Nanobody binding to an SMI1/KNR4 family protein from Neisseriaceae

The target, an SMI1/KNR4 family sequence: MDLIERIRRFFAENEIGETAGTPDTPQDVADIGQMLNLRPNPLYQKIISEFGPCYLGLELYARHRPDDGVIIQTQWFRQAAQDAGLSGYEHFLAIADNGSGDKILLGADSNELFLFAHDSGEILPLAQEYGCAGTLDGLIGEYLEEEENRNGKEDKDAQAV

The binder, a 122-residue nanobody, starts as: QVQLQESGGGLVQAGGSLRLSCAASGRTSDIKSMGWFRQAPGKEREFVAAVLRKGGSTYNADSVKGRFTISRDNAKNTVSLQMNSLKPEDTAVYYCAASRFRFLREKHWNYWGQGTQVTVSS

In silico complex, binder last:
Amino acid sequence: MDLIERIRRFFAENEIGETAGTPDTPQDVADIGQMLNLRPNPLYQKIISEFGPCYLGLELYARHRPDDGVIIQTQWFRQAAQDAGLSGYEHFLAIADNGSGDKILLGADSNELFLFAHDSGEILPLAQEYGCAGTLDGLIGEYLEEEENRNGKEDKDAQAV
Amino acid sequence: QVQLQESGGGLVQAGGSLRLSCAASGRTSDIKSMGWFRQAPGKEREFVAAVLRKGGSTYNADSVKGRFTISRDNAKNTVSLQMNSLKPEDTAVYYCAASRFRFLREKHWNYWGQGTQVTVSS
Repeated sequence: MDLIERIRRFFAENEIGETAGTPDTPQDVADIGQMLNLRPNPLYQKIISEFGPCYLGLELYARHRPDDGVIIQTQWFRQAAQDAGLSGYEHFLAIADNGSGDKILLGADSNELFLFAHDSGEILPLAQEYGCAGTLDGLIGEYLEEEENRNGKEDKDAQAV
Repeated sequence: QVQLQESGGGLVQAGGSLRLSCAASGRTSDIKSMGWFRQAPGKEREFVAAVLRKGGSTYNADSVKGRFTISRDNAKNTVSLQMNSLKPEDTAVYYCAASRFRFLREKHWNYWGQGTQVTVSS
């Protein structure tokens, strides 16, 4: 099953809890690349175009939400990376965070995820830091698998009552 | 199916130290993160620190960085918060929390303890 179709089915079947947000418009998506002067990752573009800001193992920034959206968050990342003396970071979008100020980064040419550790000023592979699948599609796949298994168990428990 | 029990709260003078502990019981195999939040009177609950079950990475809120250290004991399914250089502003009810997820804002923490009071006197 195609990953986008898996996500679509998951959100359609999830009556309580995590749901899709309002889809970004084509102009919203175009603004990201234009205003940041980069190519957004193709999978990320598909996700925000259909599902907007949403939780899929990480809480994804879309054009305007949450926290003023991916453009603002990427601009904050770029300032922090510059202050840390880094180079070669301009191709990354900051598509999420870890709730403690670190940014989760994604470039266009692969689905590999990186962590900007704001305290040390380092960019590190996400899998190395978090012991998870190290790609956007892999992390989403892990999340969907775990949630589908949980929902199946909860349905059995509810039917037993 | 996960129960969390905090301990170690109390009264301490400014500049002092305190160690909180949290024991998880029940279906703990699904837990990927454990952490601490706190709530001062009249304020919203705020993130303090978290630790991942796999990999061992830890994260602290900026307001407690360098003063608080979170750690875990996987064998006992416990997490601890060592709080040093305490300030009156650290006075709050501290809540242990656990999550099935790795990267979370407060809304995605699935299980919560009842809280333990920490009071820092001047």

The site on the target combines a largely hydrophobic patch (Leu58, Ile104, Leu126, Tyr130, Leu139) with acidic surfaces, including Glu18, Glu59, Asp67 and Asp97 and the helical residues Glu142, Glu146 and Glu147. The binder meets it mainly through CDR3, with further contacts from CDR1, CDR2 and the framework. Numbering is sequential along each chain and follows no antibody scheme.

All structures and binding outcomes here are computed, not measured. Each design changes the current lead, meaning the best binder so far, and is compared with it.

1. Consider arginine 102 to lysine, histidine 108 to tyrosine and tyrosine 111 to valine, all in CDR3. Arg102 pairs with target Glu142, His108 hydrogen-bonds to target Glu18, and Tyr111 has no steady partner. Predicted affinity is lowered. No reliable binding geometry emerges, so disruption of those polar contacts is only a possible cause.

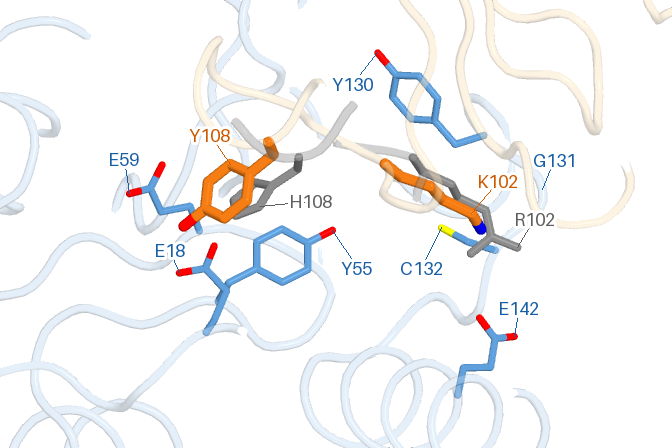
Arginine 102 to lysine and histidine 108 to tyrosine near target Glu18 and Glu142, with old side chains gray, new ones orange and target residues blue. Dashes in these pictures mark polar contacts in a single prediction; a bond that most other predictions lack is treated as absent in the text.

2. This design changes arginine 100 to valine, arginine 105 to lysine and tyrosine 111 to histidine in CDR3. Arg100 forms a salt bridge with target Glu147, and Arg105 with target Glu59, Asp67 and Asp97. Carrying these changes, the binder is predicted to bind worse. Its placement is uncertain, and no single change can be blamed.

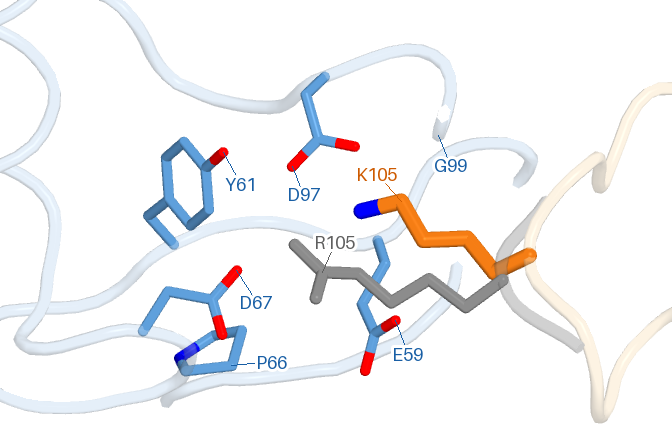
Arginine 105 to lysine, overlaid on the earlier design's pose, near target Glu59, Asp67 and Asp97.

3. Phenylalanine 103 to tryptophan enlarges the CDR3 ring lying against the target's hydrophobic patch and Asn98. The change leaves the modelled hold looser. The complex is not placed with confidence, but the bulkier indole may fit the patch poorly.

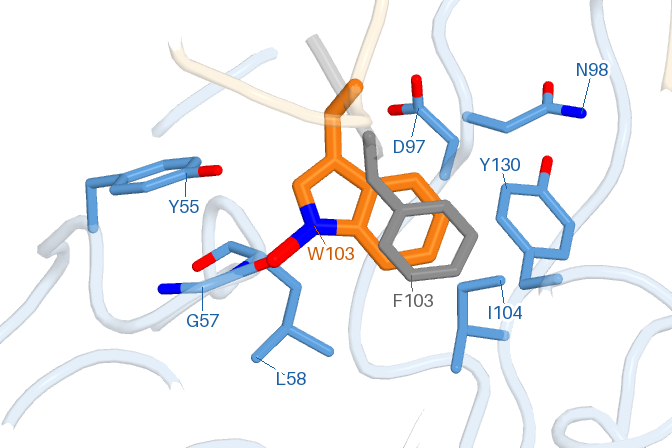
Phenylalanine 103 to tryptophan among target Leu58, Asn98, Ile104 and Tyr130.

4. Lysine 54 to glycine in CDR2 accompanies arginine 105 to phenylalanine and lysine 107 to glycine in CDR3. Lys54 rests on target Gly131, while Arg105 and Lys107 both pair with target Glu59. Together the changes weaken predicted binding. There is no dependable structure, though removing positive charge beside an acidic surface is a plausible cost.

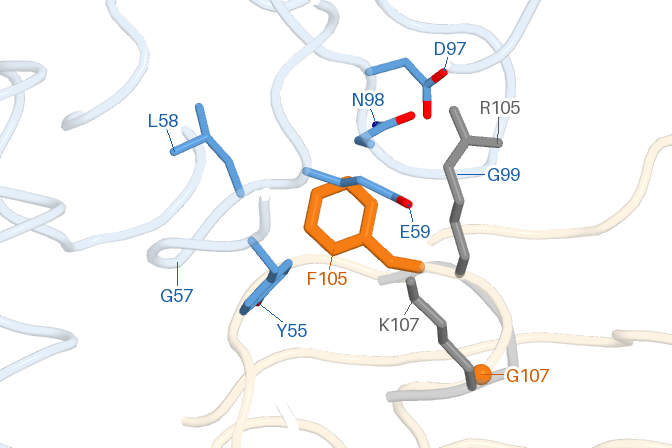
Arginine 105 to phenylalanine and lysine 107 to glycine near target Glu59 and Asp97.

5. Tyrosine 59 to serine removes a CDR2 ring that lies against target Tyr130 and hydrogen-bonds to it. With serine introduced, computed affinity holds about steady, and the change is not kept. Ser59 only grazes target Ser100, and binder Lys54 leaves target Gly131. The tyrosine's contacts appear dispensable here.

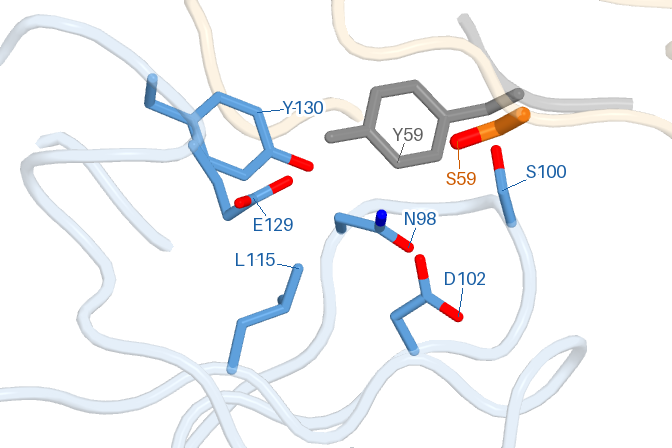
Tyrosine 59 to serine near target Ser100 and Tyr130.

6. Next come glycine 55 to valine and serine 57 to asparagine in CDR2, with lysine 107 to arginine. Gly55 has no steady partner, Ser57 hydrogen-bonds to the backbone of target Glu129, and Lys107 pairs with target Glu59. Modelling suggests enhanced recognition, and this becomes the current lead. Val55 meets target Tyr130, Asn57 adds a bond to the Glu129 side chain, and Arg107 bridges target Glu18 and Glu59, although binder His108 loses its bond to Glu18. Added packing or arginine's broader charged group could explain the gain.

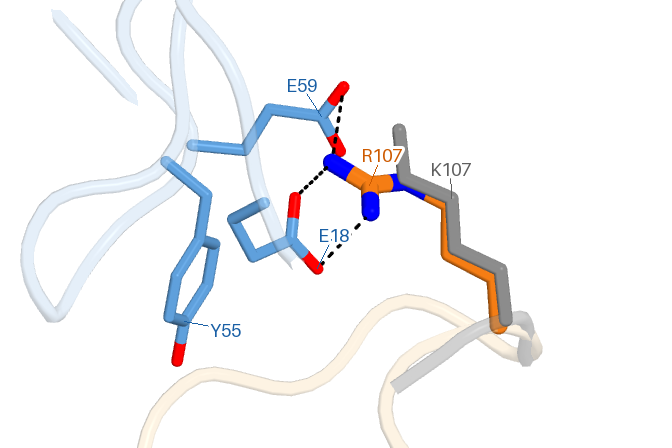
Lysine 107 to arginine near target Glu18, Tyr55 and Glu59.

7. Consider histidine 108 to aspartate, replacing a ring that rests on target Tyr55 and Glu59. Relative to the current lead, predicted affinity is sharply lowered. No trustworthy arrangement emerges, so contacts cannot explain the loss.

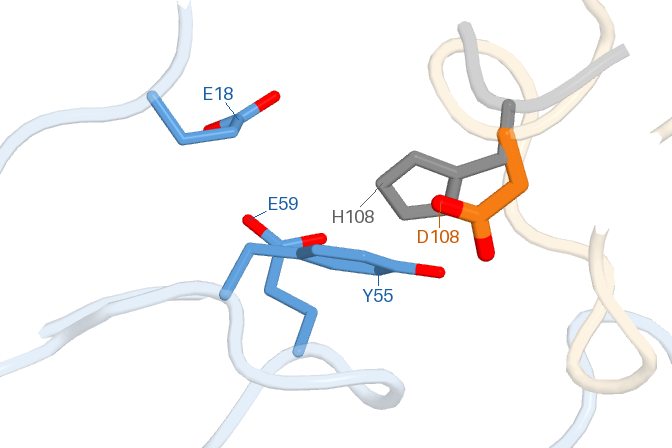
Histidine 108 to aspartate near target Glu18, Tyr55 and Glu59.

8. Leucine 104 to phenylalanine alters a CDR3 residue that just brushes target Asn98 and Gly99. Carrying it, the binder is expected to bind better and becomes the current lead. Phe104 touches the same residues just as lightly. Elsewhere, binder Arg27 pairs with target Asp157 and His108 regains target Glu18, while framework contacts with target Ser100 and His118 disappear. The benefit may be indirect, perhaps through loop shape.

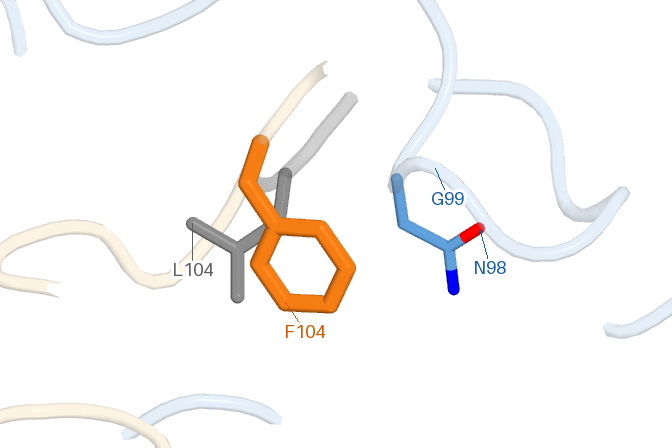
Leucine 104 to phenylalanine beside target Asn98 and Gly99.

9. Phenylalanine 101 to leucine replaces a CDR3 ring lying against target Tyr55 and Tyr143. This leaves the predicted hold looser. Leu101 keeps only Tyr55, and neighbouring Arg100 loses its salt bridge to target Glu147, suggesting that leucine unsettles this part of the loop.

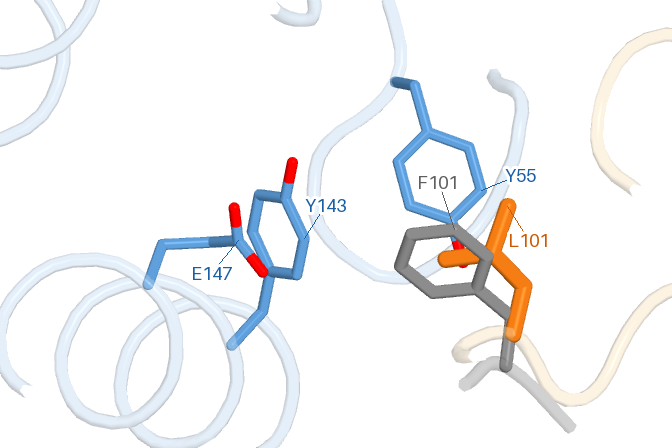
Phenylalanine 101 to leucine near target Tyr55, Tyr143 and Glu147.

10. Arginine 100 to aspartate reverses a charge that pairs with target Glu147 but also lies against the like-charged target Arg150. The change greatly weakens modelled binding. Aspartate might in principle attract Arg150, but no reliable complex is available to show what it does.

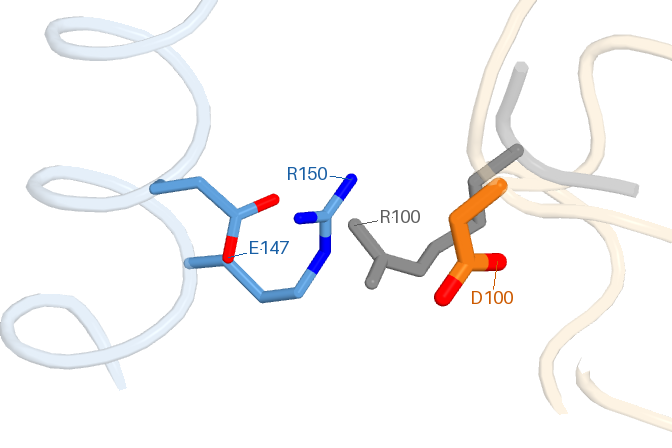
Arginine 100 to aspartate beside target Glu147 and Arg150.

11. Histidine 108 to aspartate returns, now in a binder carrying Phe104, where His108 bonds to target Glu18 and rests on target Tyr55. With it introduced, predicted affinity rises, and the change is kept. Asp108 both touches and hydrogen-bonds to Tyr55, while framework Phe47 and Asp62 recover target Ser100 and His118. Only position 104 distinguishes this binder from design 7, so Phe104 may position the loop to accommodate aspartate. A change's value can depend on the sequence around it.

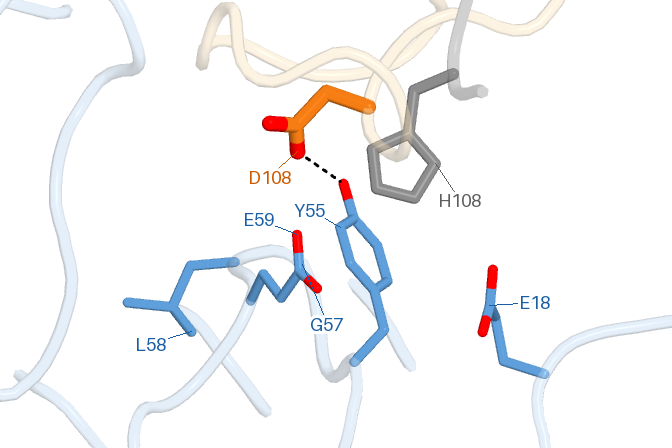
Histidine 108 to aspartate among target Glu18, Tyr55, Leu58 and Glu59.

12. Tyrosine 59 to arginine puts a charge where the binder's ring lies against target Tyr130. Modelling suggests that it severely hinders recognition. Yet Arg59 forms salt bridges with target Asp102 and Glu129. Since serine is tolerated in an earlier background, the likely cost is accommodating a long, charged side chain, whose new pairings may not repay the water it sheds.

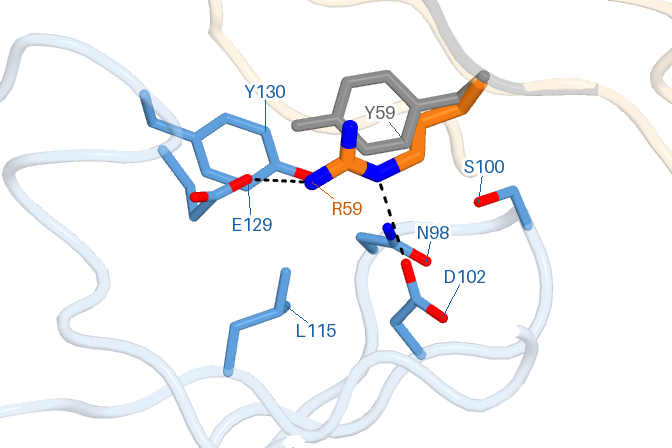
Tyrosine 59 to arginine near target Asp102, Glu129 and Tyr130.

13. Consider arginine 100 to glutamine, arginine 102 to glutamate and phenylalanine 104 to methionine. The arginines pair with target Glu147 and Glu142 respectively, and Phe104 now lies against target Asn98, Gly99 and Tyr130, with a backbone hydrogen bond to Asn98. Predicted affinity is greatly lowered, and the binder's position is unresolved. Repulsion between Glu102 and target Glu142 is plausible but is not tested alone.

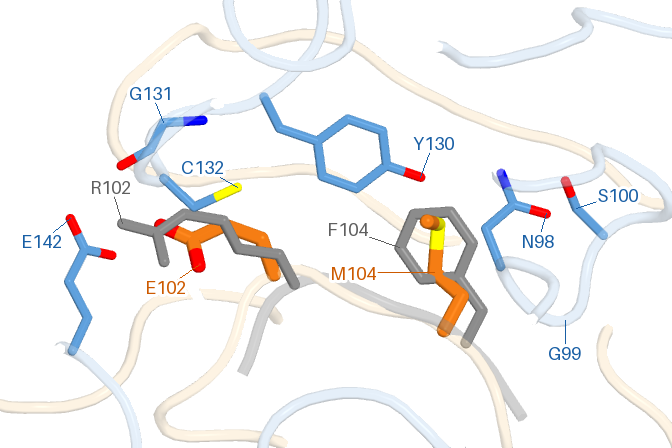
Arginine 102 to glutamate and phenylalanine 104 to methionine near target Asn98, Tyr130 and Glu142.

14. This design combines lysine 54 to arginine, phenylalanine 103 to leucine and arginine 105 to lysine. Lys54 skims target Gly131, Phe103 covers the hydrophobic patch, and Arg105 engages target Glu59, Asp67 and Asp97. Carrying these changes, the binder is predicted to bind far worse. Arg54 finds no steady partner and Lys105 keeps the salt bridges, but Leu103 no longer reaches target Leu126 or Leu139. Poorer filling of the patch is a likely contributor.

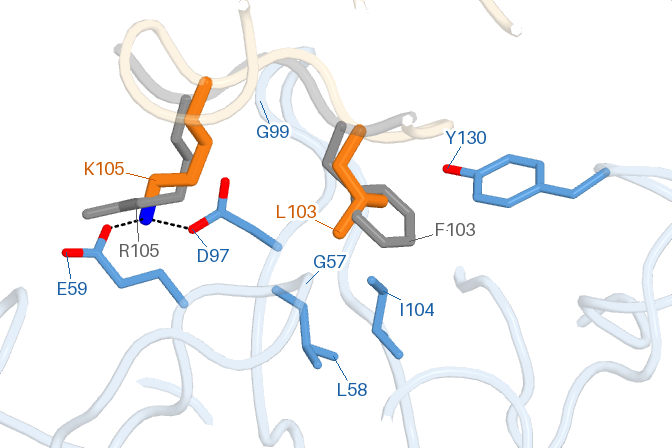
Phenylalanine 103 to leucine and arginine 105 to lysine near target Leu58, Glu59, Asp97 and Ile104.

15. Leucine 52 to asparagine swaps a CDR2 side chain resting on target Tyr130 for a polar one of similar size. It leaves the computed hold much looser. Asn52 makes only glancing contact, suggesting that the target's ring needs a nonpolar partner here.

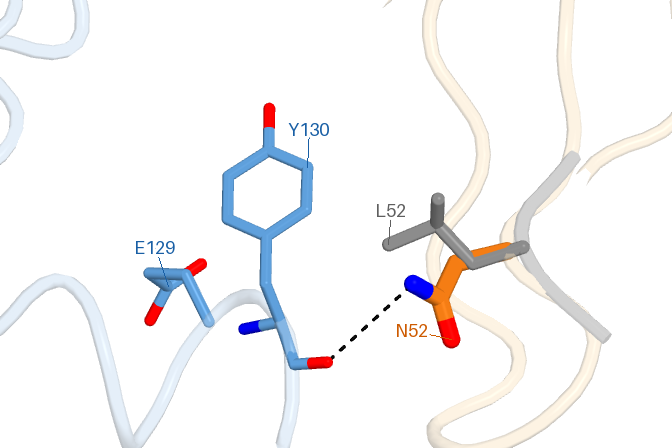
Leucine 52 to asparagine beside target Glu129 and Tyr130.

16. Arginine 100 to glutamate reverses the charge beside target Glu147 and Arg150. The change leaves predicted binding about as it is and is not kept. Glu100 pairs with Arg150, and binder Asp30 with target Lys153, plausibly offsetting the lost bridge to Glu147. Glutamate may reach where aspartate cannot, although design 10 also differs at position 108.

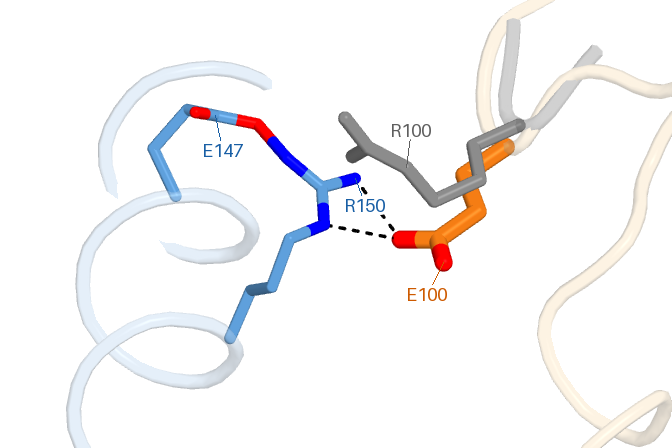
Arginine 100 to glutamate beside target Glu147 and Arg150.

17. Lysine 32 to asparagine in CDR1 joins tyrosine 59 to asparagine and phenylalanine 103 to aspartate. Lys32 pairs with target Glu146, Tyr59 touches target Tyr130, and Phe103 occupies the hydrophobic patch. With these introduced, predicted affinity falls steeply, and no credible docking results. A carboxylate among nonpolar residues is probably costly, though the other changes may contribute.

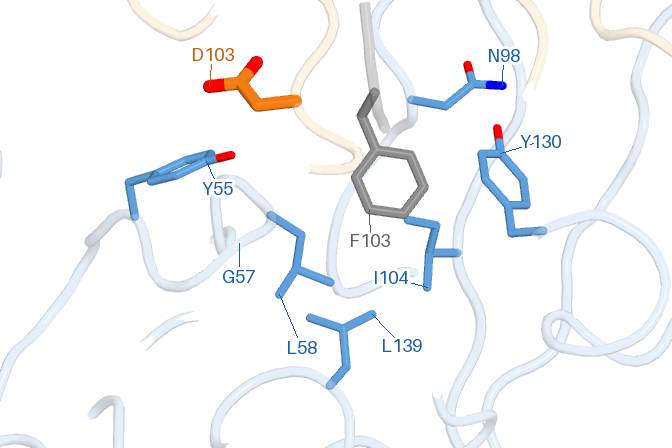
Phenylalanine 103 to aspartate among target Leu58, Ile104, Tyr130 and Leu139.

18. Phenylalanine 101 to serine removes a ring touching target Tyr55, Tyr143 and Glu147. Modelling suggests that it enhances recognition, and the change is kept. Ser101 only brushes target Tyr55 and Gly57, and binder Phe103 loses contact with target Leu126, so the contacts do not explain the gain. Given leucine's result in an earlier background, smaller is not simply better.

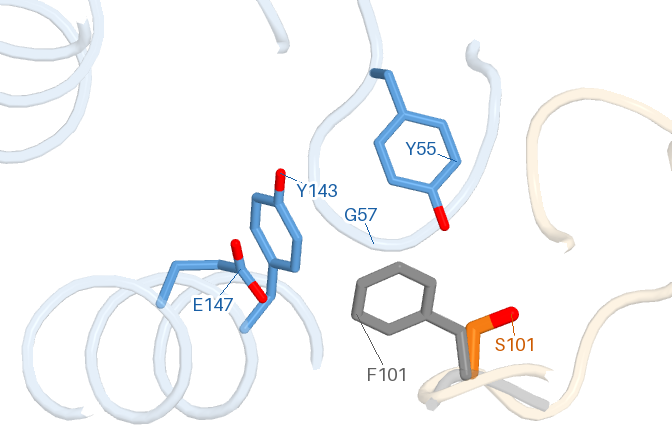
Phenylalanine 101 to serine near target Tyr55, Gly57, Tyr143 and Glu147.

Design 18 is the best overall, with a confidently modelled interface and far better predicted binding than the start. It carries glycine 55 to valine, serine 57 to asparagine, phenylalanine 101 to serine, leucine 104 to phenylalanine, lysine 107 to arginine and histidine 108 to aspartate.

Its sequence: QVQLQESGGGLVQAGGSLRLSCAASGRTSDIKSMGWFRQAPGKEREFVAAVLRKVGNTYNADSVKGRFTISRDNAKNTVSLQMNSLKPEDTAVYYCAASRSRFFRERDWNYWGQGTQVTVSS

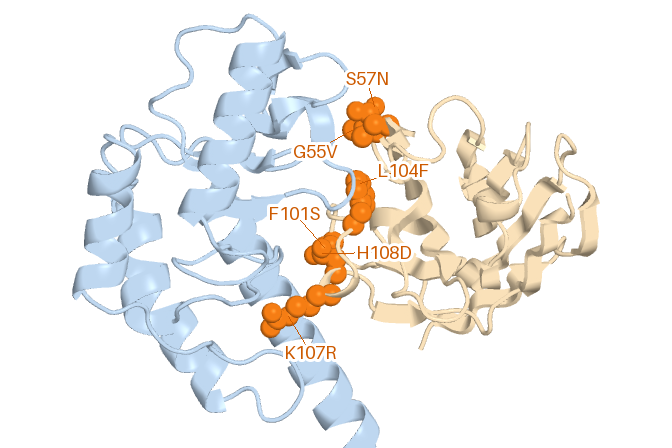
The whole final complex, with the target pale blue, the binder pale orange and side chains that differ from the start as orange spheres.

The predictions favor a binder with a well-fitted nonpolar centre. Phe103 covers the target's hydrophobic patch, and Leu52 meets target Tyr130, alongside Val55 and Tyr59. Around this centre they favor positive side chains facing the target's acids: Arg105 at Glu59, Asp67 and Asp97, Arg107 at Glu18 and Glu59, and Arg102 and Lys32 at the helix bearing Glu142 and Glu146. Support for these charges, and for Val55 and Asn57, comes only from contacts and combined changes.

Elsewhere in CDR3, the predictions favor serine at 101 and phenylalanine at 104, with aspartate at 108 only once Phe104 is present. Binder position 100 faces both charges and accepts arginine or glutamate. The single changes to avoid are tryptophan at 103, asparagine at 52, arginine at 59 and, in the background tested, aspartate at 100 and leucine at 101. Combinations that shrink Phe103 or strip positive charge from CDR3 are also predicted to bind worse.